The target is a DUF309 domain-containing protein.

Target sequence: MARIDSMSEPERHTDRPLPPYRFLPGRGIHPTRDPAGHSYGLPPPAPATLSAADWRSNADFLYAVDLFNHRFWWEAHEVFEGLWHASGRRTPVGHCLQALIQCAAVHLQVELSHRRGAQSLLRRARRHAAAAGEATLGLDLAAVLADTAGFAADPQGPAAQLKLAG

Starting binder: MKYDLSEFDDAFEVESKSGELYTVYAKEEGDTVTVLLIDKKGNERIIKNLSSKDSESAIFFAVQEIL

Computed backbone of the complex, before any changes:
Amino acid sequence: MARIDSMSEPERHTDRPLPPYRFLPGRGIHPTRDPAGHSYGLPPPAPATLSAADWRSNADFLYAVDLFNHRFWWEAHEVFEGLWHASGRRTPVGHCLQALIQCAAVHLQVELSHRRGAQSLLRRARRHAAAAGEATLGLDLAAVLADTAGFAADPQGPAAQLKLAG
Amino acid sequence: MKYDLSEFDDAFEVESKSGELYTVYAKEEGDTVTVLLIDKKGNERIIKNLSSKDSESAIFFAVQEIL
Repeated sequence: MARIDSMSEPERHTDRPLPPYRFLPGRGIHPTRDPAGHSYGLPPPAPATLSAADWRSNADFLYAVDLFNHRFWWEAHEVFEGLWHASGRRTPVGHCLQALIQCAAVHLQVELSHRRGAQSLLRRARRHAAAAGEATLGLDLAAVLADTAGFAADPQGPAAQLKLAG
Repeated sequence: MKYDLSEFDDAFEVESKSGELYTVYAKEEGDTVTVLLIDKKGNERIIKNLSSKDSESAIFFAVQEIL
């Protein structure tokens, strides 16, 4: 009976079930390529277009936040990438999404013990966060980047959490 | 150096699965990205026909998978 229940699961923003396992690139069962993968045979995601004005009602965005906060970083990366395509890859919103995509990728590299790969991706995430300007999708991007950098510097410490404005 | 680096738009680093660090130069040409990989000994490798529609981290992972 562990006394760590005060560190309960991150708040959920959607009712969509989390996948049955977290995928780490190069380890385990690939979610879509392997017949045993958790998303094998599912239709490709077709997320709604995301804008700075409507992120609160975008179920795919909220699900990607849930995935990220529950350490499903590869799965979050894939959902954010779909949103990025749907929402304009080179727009301020697209830059915000790419910063989040790369923060997820940093967490994956850290868990895979690829410290220098993590630092390379973190530098690029910072560039995209700057290019996002005010299109931050209810997030404090500076805080997300700082927390991601903290996890990359100390993998035994807390992972980043995406905290949406109320 | 076999290739002229000034032909490439951007550079980043990729860590292979075994922990080897590669400098990666990318050139976007329409719908594709060409990647020049340079290991710490200066050996060069070209990867062509990566999709320019992929995010930078997706390209990072694709290169890392090959290495």

All structures, and the effect of every sequence change, come from computational prediction rather than measurement.

What happens with valine in place of Glu28, valine in place of Asp54 and alanine in place of Ser55? On the target, these residues respectively form a salt bridge with Arg90, sit near the like-charged Glu81, and engage Glu81 and Trp84.

Result: Predicted affinity decreases sharply, and the binder cannot be placed reliably. Lost polar contacts may be responsible, but no single replacement can be blamed.

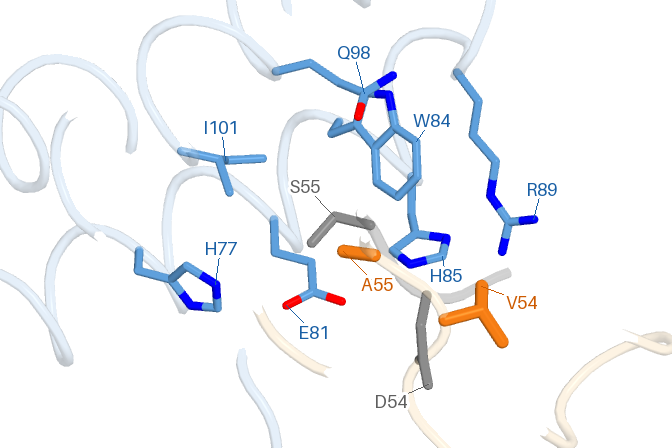
Binder replacements Ala55 and Val54 near target Glu81 and Trp84, with old side chains gray, new ones orange and target residues blue. In every panel, a dashed line is a polar contact in that particular model; some don't hold up in repeat predictions, and the text doesn't count them.

How does the starting binder fare with methionine in place of Leu21, phenylalanine in place of Glu28 and asparagine in place of Gln64? The original residues meet target Arg116, Arg90 and Gln109, respectively.

Result: The mutant is predicted to weaken binding greatly and has no dependable pose. Phenylalanine cannot form a salt bridge, and asparagine may be too short to keep glutamine's hydrogen bond.

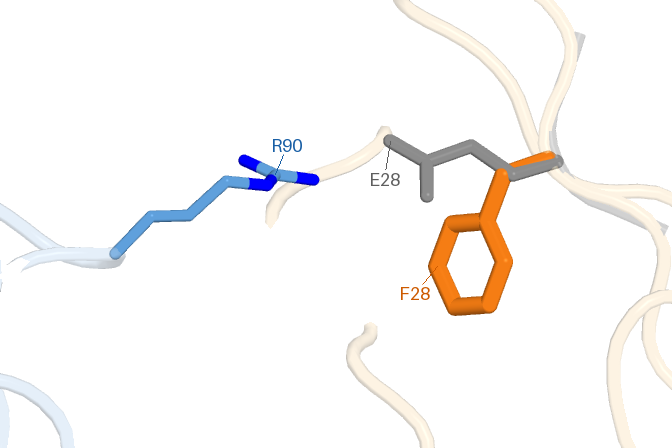
Phenylalanine in place of Glu28, overlaid on the parent's pose beside target Arg90.

What about valine in place of Ala58, a helix residue that grazes target His77 and Glu81?

Result: Predicted affinity decreases, although binder Glu28 gains a salt bridge to target Arg89. Valine makes the same faint contacts, and its branched, nonpolar side chain probably suits these polar neighbors poorly.

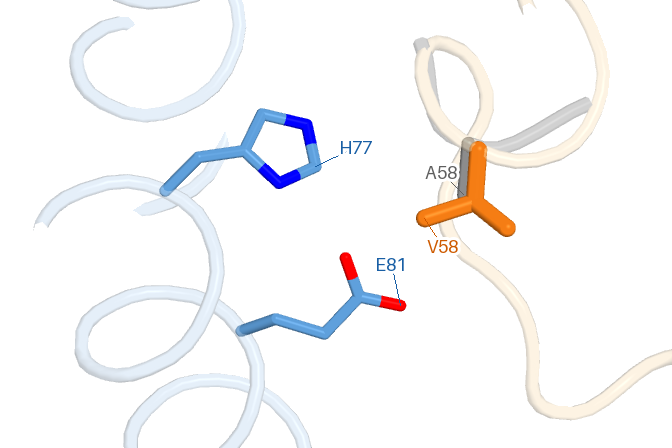
Valine in place of Ala58, beside target His77 and Glu81.

In the binder's first strand, Glu13 makes a salt bridge with target Arg123 and a backbone hydrogen bond to target Ser120. What does phenylalanine in its place do?

Result: It is predicted to destabilize the complex severely, leaving the binding mode uncertain. An aromatic ring is probably a poor substitute for an acid beside this arginine-rich stretch.

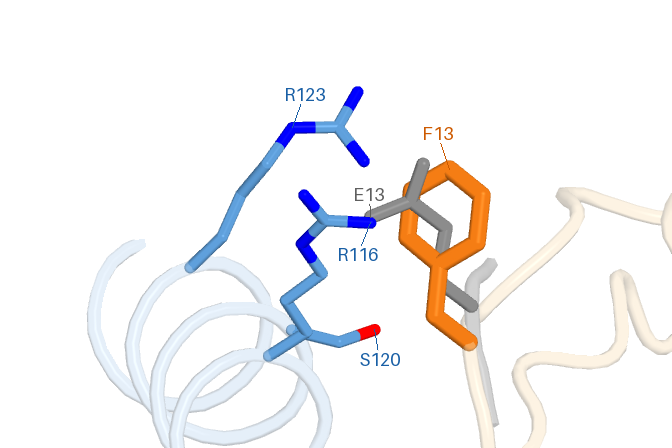
Phenylalanine in place of Glu13, with target Arg116, Ser120 and Arg123.

What follows from leucine in place of Val35, alanine in place of Ser57 and serine in place of Ala58? Val35 has no steady target contact, Ser57 hydrogen-bonds to target His77, and Ala58 brushes target His77 and Glu81.

Result: Predicted affinity increases, and this mutant becomes the parent sequence. Ser58 hydrogen-bonds to target His77 and Glu81, while Ala57 lightly meets target Ile101, Gln102 and Ala105. The hydroxyl may be better placed at 58, though the replacements are not tested separately.

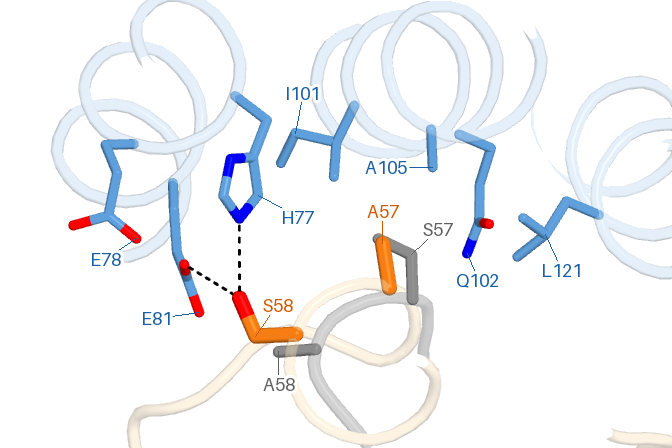
Binder replacements Ala57 and Ser58, with target His77, Glu81, Ile101 and Gln102.

How does this parent respond to tyrosine in place of Glu15, isoleucine in place of Phe61 and tyrosine in place of Gln64? Glu15 hydrogen-bonds to the backbone of target Arg116 and Gly117, Phe61 rests against target Pro25, Ala105 and Leu108, and Gln64 bonds to target Gln109.

Result: The combination is expected to reduce affinity greatly, and no reliable arrangement emerges. Hydrogen bonding and hydrophobic fit may suffer together.

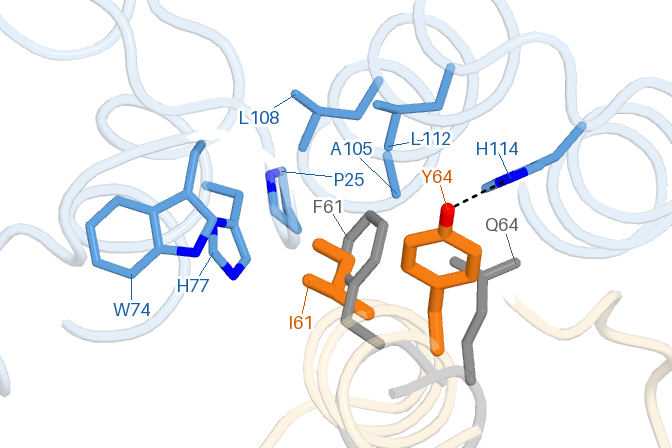
Binder replacements Ile61 and Tyr64, with target Pro25, Ala105, Leu108 and His114.

And threonine in place of Ser52, methionine in place of Asp54 and valine in place of Ser58? Ser52 skims target His85 and Arg89, Asp54 lies near target Glu81, and Ser58 bonds to target His77 and Glu81.

Result: These replacements are predicted to weaken binding. Thr52 only brushes target Arg89, Met54 finds no steady partner, and Val58 loses serine's hydrogen bonds, a plausible source of the cost.

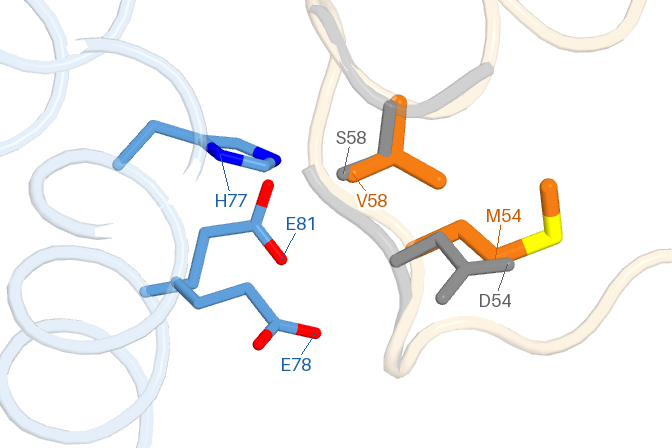
Binder replacements Val58 and Met54, with target His77, Glu78 and Glu81.

What comes of serine in place of Lys17, isoleucine in place of Asp54 and serine in place of Glu56? The first two lie near target His114 and Glu81, respectively, while Glu56 hydrogen-bonds to target Gln102 and His128 and pairs with target Arg124.

Result: Predicted affinity decreases. Ser17 loses touch with the target, and Ile54 makes only light contacts. Ser56 hydrogen-bonds to target Gln102 and Arg124, which may not repay the lost salt bridge and histidine bond.

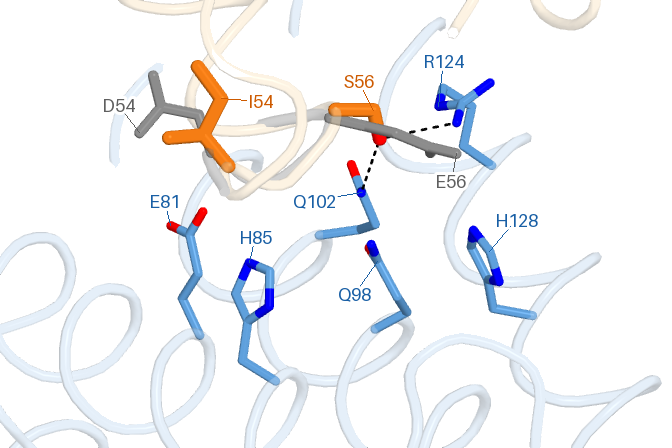
Binder replacements Ser56 and Ile54, with target Glu81, Gln102, Arg124 and His128.

What if the binder carries methionine in place of Glu15, valine in place of Glu20 and arginine in place of Glu65? Glu15 holds the target backbone at Arg116 and Gly117, while Glu20 and Glu65 graze target Arg116 and Gly26, respectively.

Result: Predicted affinity decreases steeply. Met15 loses the backbone bonds, Val20 has no steady contact, and Arg65 approaches target Arg33. Lost hydrogen bonds and charge repulsion could both contribute.

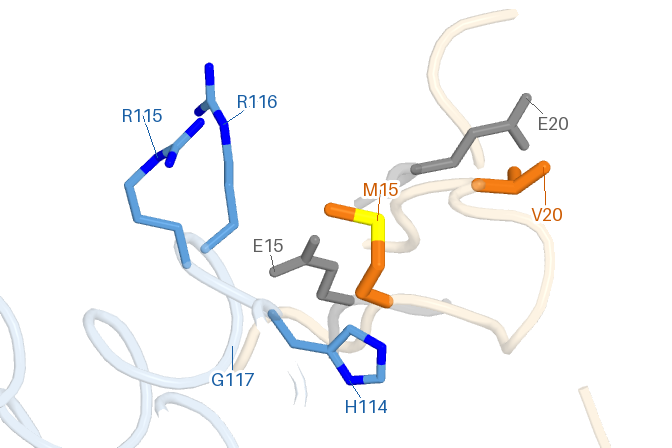
Binder replacements Met15 and Val20, with target His114 through Gly117.

What does methionine in place of Asp54, the loop residue near target Glu81, do alone?

Result: It is predicted to stabilize the complex and joins the parent sequence. Methionine only brushes target Glu81 and Trp84, and binder Ser58 loses its bond to target His77, so relief of charge repulsion is the likely benefit. The earlier mutant containing Met54 probably suffered from its other replacements.

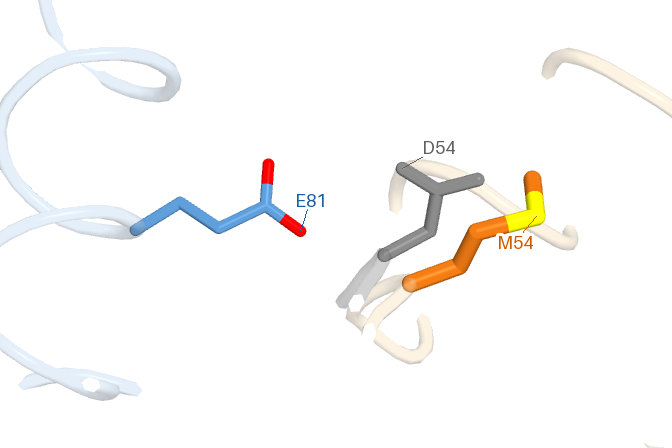
Methionine in place of Asp54, beside target Glu81.

How about asparagine in place of Lys17, alanine in place of Leu37 and isoleucine in place of Phe60? Lys17 skims target His114, Leu37 has no steady target contact, and Phe60 lies against target Gln109, Gly117 and Leu121.

Result: The set is expected to enhance affinity and is carried forward. Ile60 keeps the contact with target Leu121, and Asn17 grazes target Gly26 and His114. Binder Ala57 gains a backbone bond to target Gln102, while binder Glu13 switches from target Arg123 to Arg116. A smaller residue at 60 may let the helix settle, but its effect is not isolated.

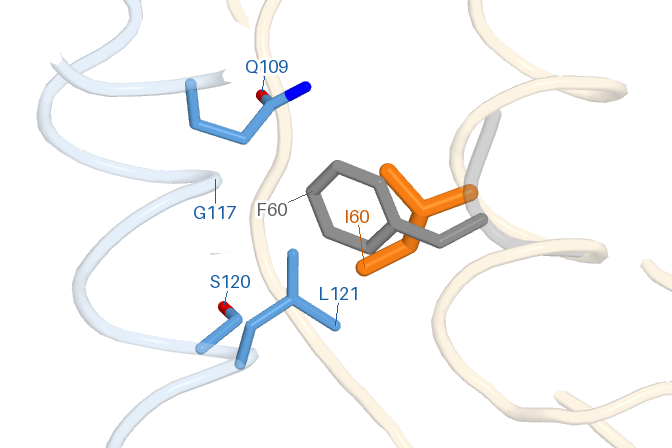
Isoleucine in place of Phe60, with target Gln109, Gly117 and Leu121.

What happens with arginine in place of Lys53, aspartate in place of Glu56 and valine in place of Phe61? Lys53 makes a backbone bond to target His85, Glu56 reaches target Gln102, Arg124 and His128, and Phe61 covers target Pro25, His77, Ala105 and Leu108.

Result: The mutant is predicted to weaken binding greatly. Arg53 keeps the backbone bond, but Asp56 pairs only with target Arg124, and Val61 merely grazes target Gln109. Both shortened side chains probably lack the necessary reach.

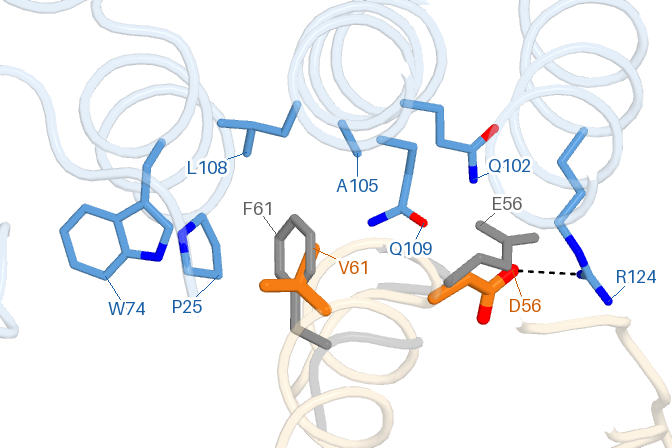
Binder replacements Asp56 and Val61, with target Pro25, Gln102, Leu108 and Arg124.

And isoleucine in place of Leu21, lysine in place of Glu56 and arginine in place of Ala57? Leu21 leans on target Arg116, Glu56 lies against target Arg124, and both Glu56 and Ala57 bond to target Gln102.

Result: A large decrease in affinity is predicted, with no trustworthy placement of the binder. Positive charges near target Arg124 may be repelled, and arginine may crowd alanine's small space.

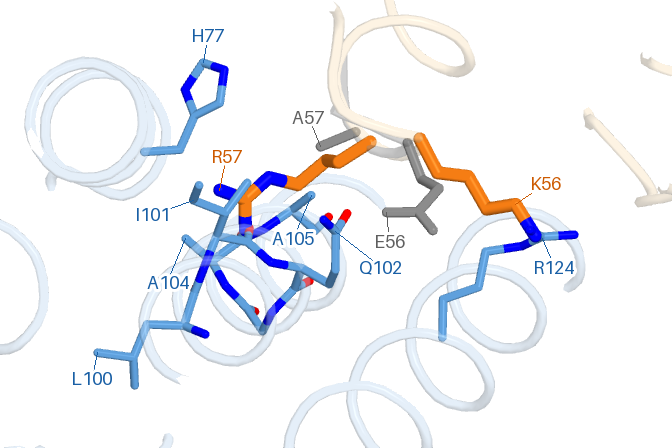
Binder replacements Lys56 and Arg57, overlaid on the parent's pose near target Ile101, Gln102 and Arg124.

Binder Glu15 now hydrogen-bonds to the backbone of target Arg115, Arg116 and Gly117. What does tyrosine in its place do alone?

Result: It is expected to reduce affinity. Tyrosine still rests against target His114 and Arg116 but keeps only the backbone bond to Arg116. A carboxylate seems better able to gather neighboring backbone groups.

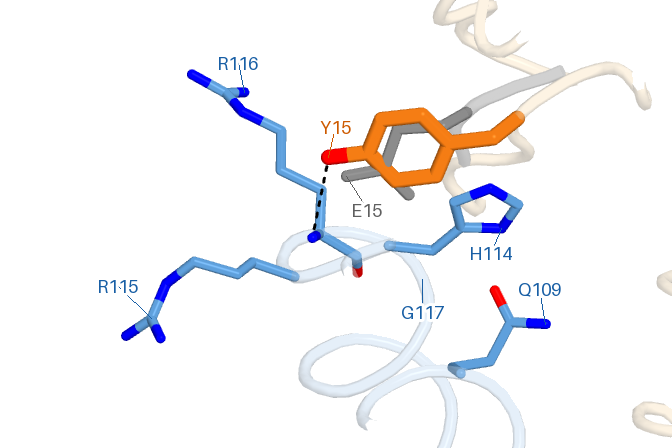
Tyrosine in place of Glu15, with target His114 through Gly117.

What of valine in place of Ala11, glutamate in place of Ser55 and arginine in place of Glu65? Ala11 makes a backbone bond to target Arg124, Ser55 engages target Glu81 and Trp84, and Glu65 now pairs with target Arg33.

Result: Together they are predicted to destabilize the complex severely. Val11 keeps its bond, and Glu55 adds bonds to target Gln98 and Gln102. However, Glu55 sits against target Glu81 and Arg65 near target Arg33, so repulsion may outweigh those gains.

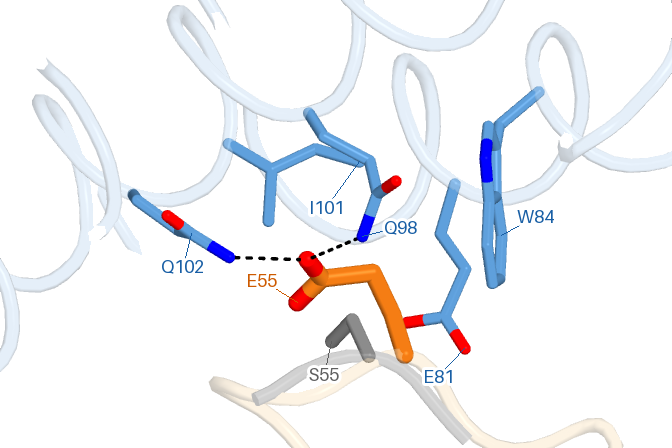
Glutamate in place of Ser55, with target Glu81, Trp84, Gln98 and Gln102.

What is the effect of glutamine in place of Ser52, a loop residue in faint contact with target Arg89?

Result: Predicted affinity decreases sharply. Gln52 gains a backbone bond to target Arg89 and other contacts appear nearby, while binder Ala57 loses its bond to target Gln102. These contacts do not explain so large a change.

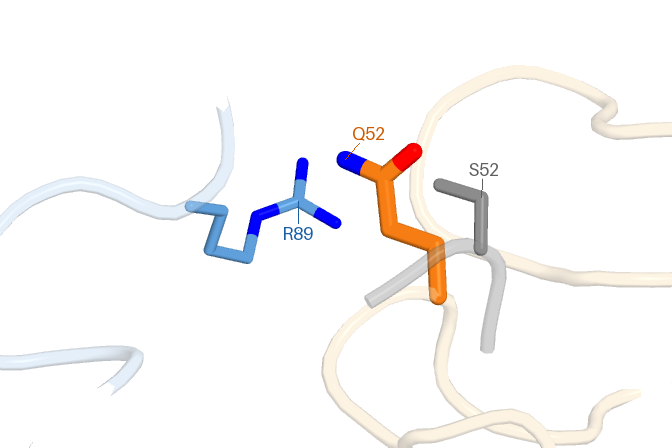
Glutamine in place of Ser52, beside target Arg89.

How does the parent sequence respond to tryptophan in place of Glu28, valine in place of Met54 and asparagine in place of Glu56? The first two graze target Arg90 and Trp84, respectively, while Glu56 bonds to target Gln102 and His128.

Result: The replacements are expected to reduce affinity greatly. All three new residues make only faint contacts, and binder Ala11 and Glu13 lose their backbone bonds to the target. Losing glutamate's reach and charge at 56 is a plausible cause.

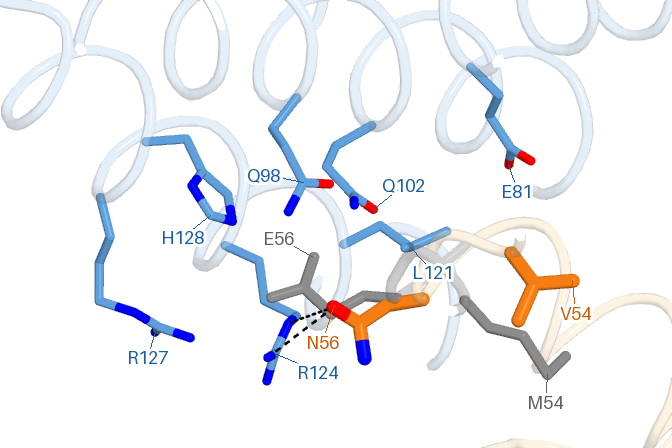
Binder replacements Asn56 and Val54, with target Glu81, Gln102, Arg124 and His128.

What about tryptophan in place of Phe12, which lies against target Arg124?

Result: This replacement is predicted to weaken binding. The larger ring contacts target Ser120 as well as Arg124, so the contacts offer no clear explanation.

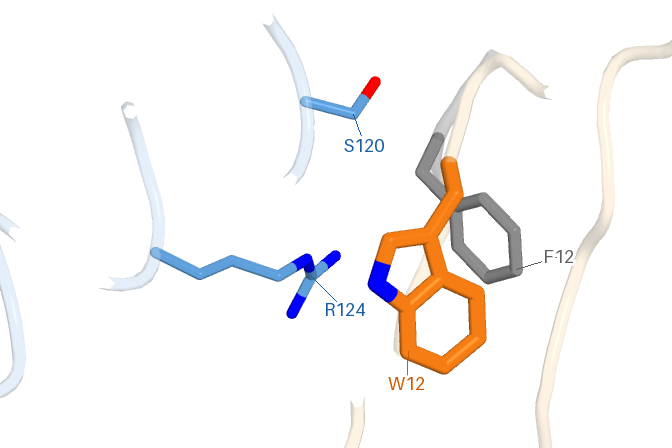
Tryptophan in place of Phe12, with target Ser120 and Arg124.

The best design carries Asn17, Leu35, Ala37, Met54, Ala57, Ser58 and Ile60, and its predicted affinity is far above that of the starting binder.

Final sequence: MKYDLSEFDDAFEVESNSGELYTVYAKEEGDTVTLLAIDKKGNERIIKNLSSKMSEASIIFAVQEIL

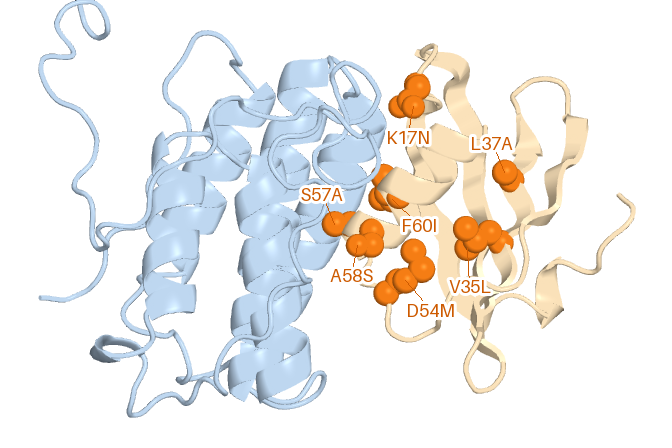
The final complex, with the target pale blue, the binder pale orange and side chains that differ from the start as orange spheres.

Along the target's arginine-rich stretch from Arg115 to Arg124, the predictions favor a binder strand with phenylalanine at 12 and glutamates at 13 and 15, one for a salt bridge and the other for bonds to the target backbone. In the binder's helix, they favor glutamate at 56 to reach target Gln102 and His128, a small residue at 57, serine at 58 facing target Glu81, isoleucine at 60 against target Leu121, and phenylalanine at 61 over target Pro25, Ala105 and Leu108. Binder Gln64 and Glu65 add polar contacts, though most helix preferences rest on combined replacements.

In the binder's loop, the predictions favor serines at 52 and 55 and a neutral methionine at 54. They disfavor acids beside target Glu81, positive charges near target Arg33 or Arg124, shorter side chains at binder positions 56 and 61, and extra bulk at binder positions 12 and 52, even when it adds contacts.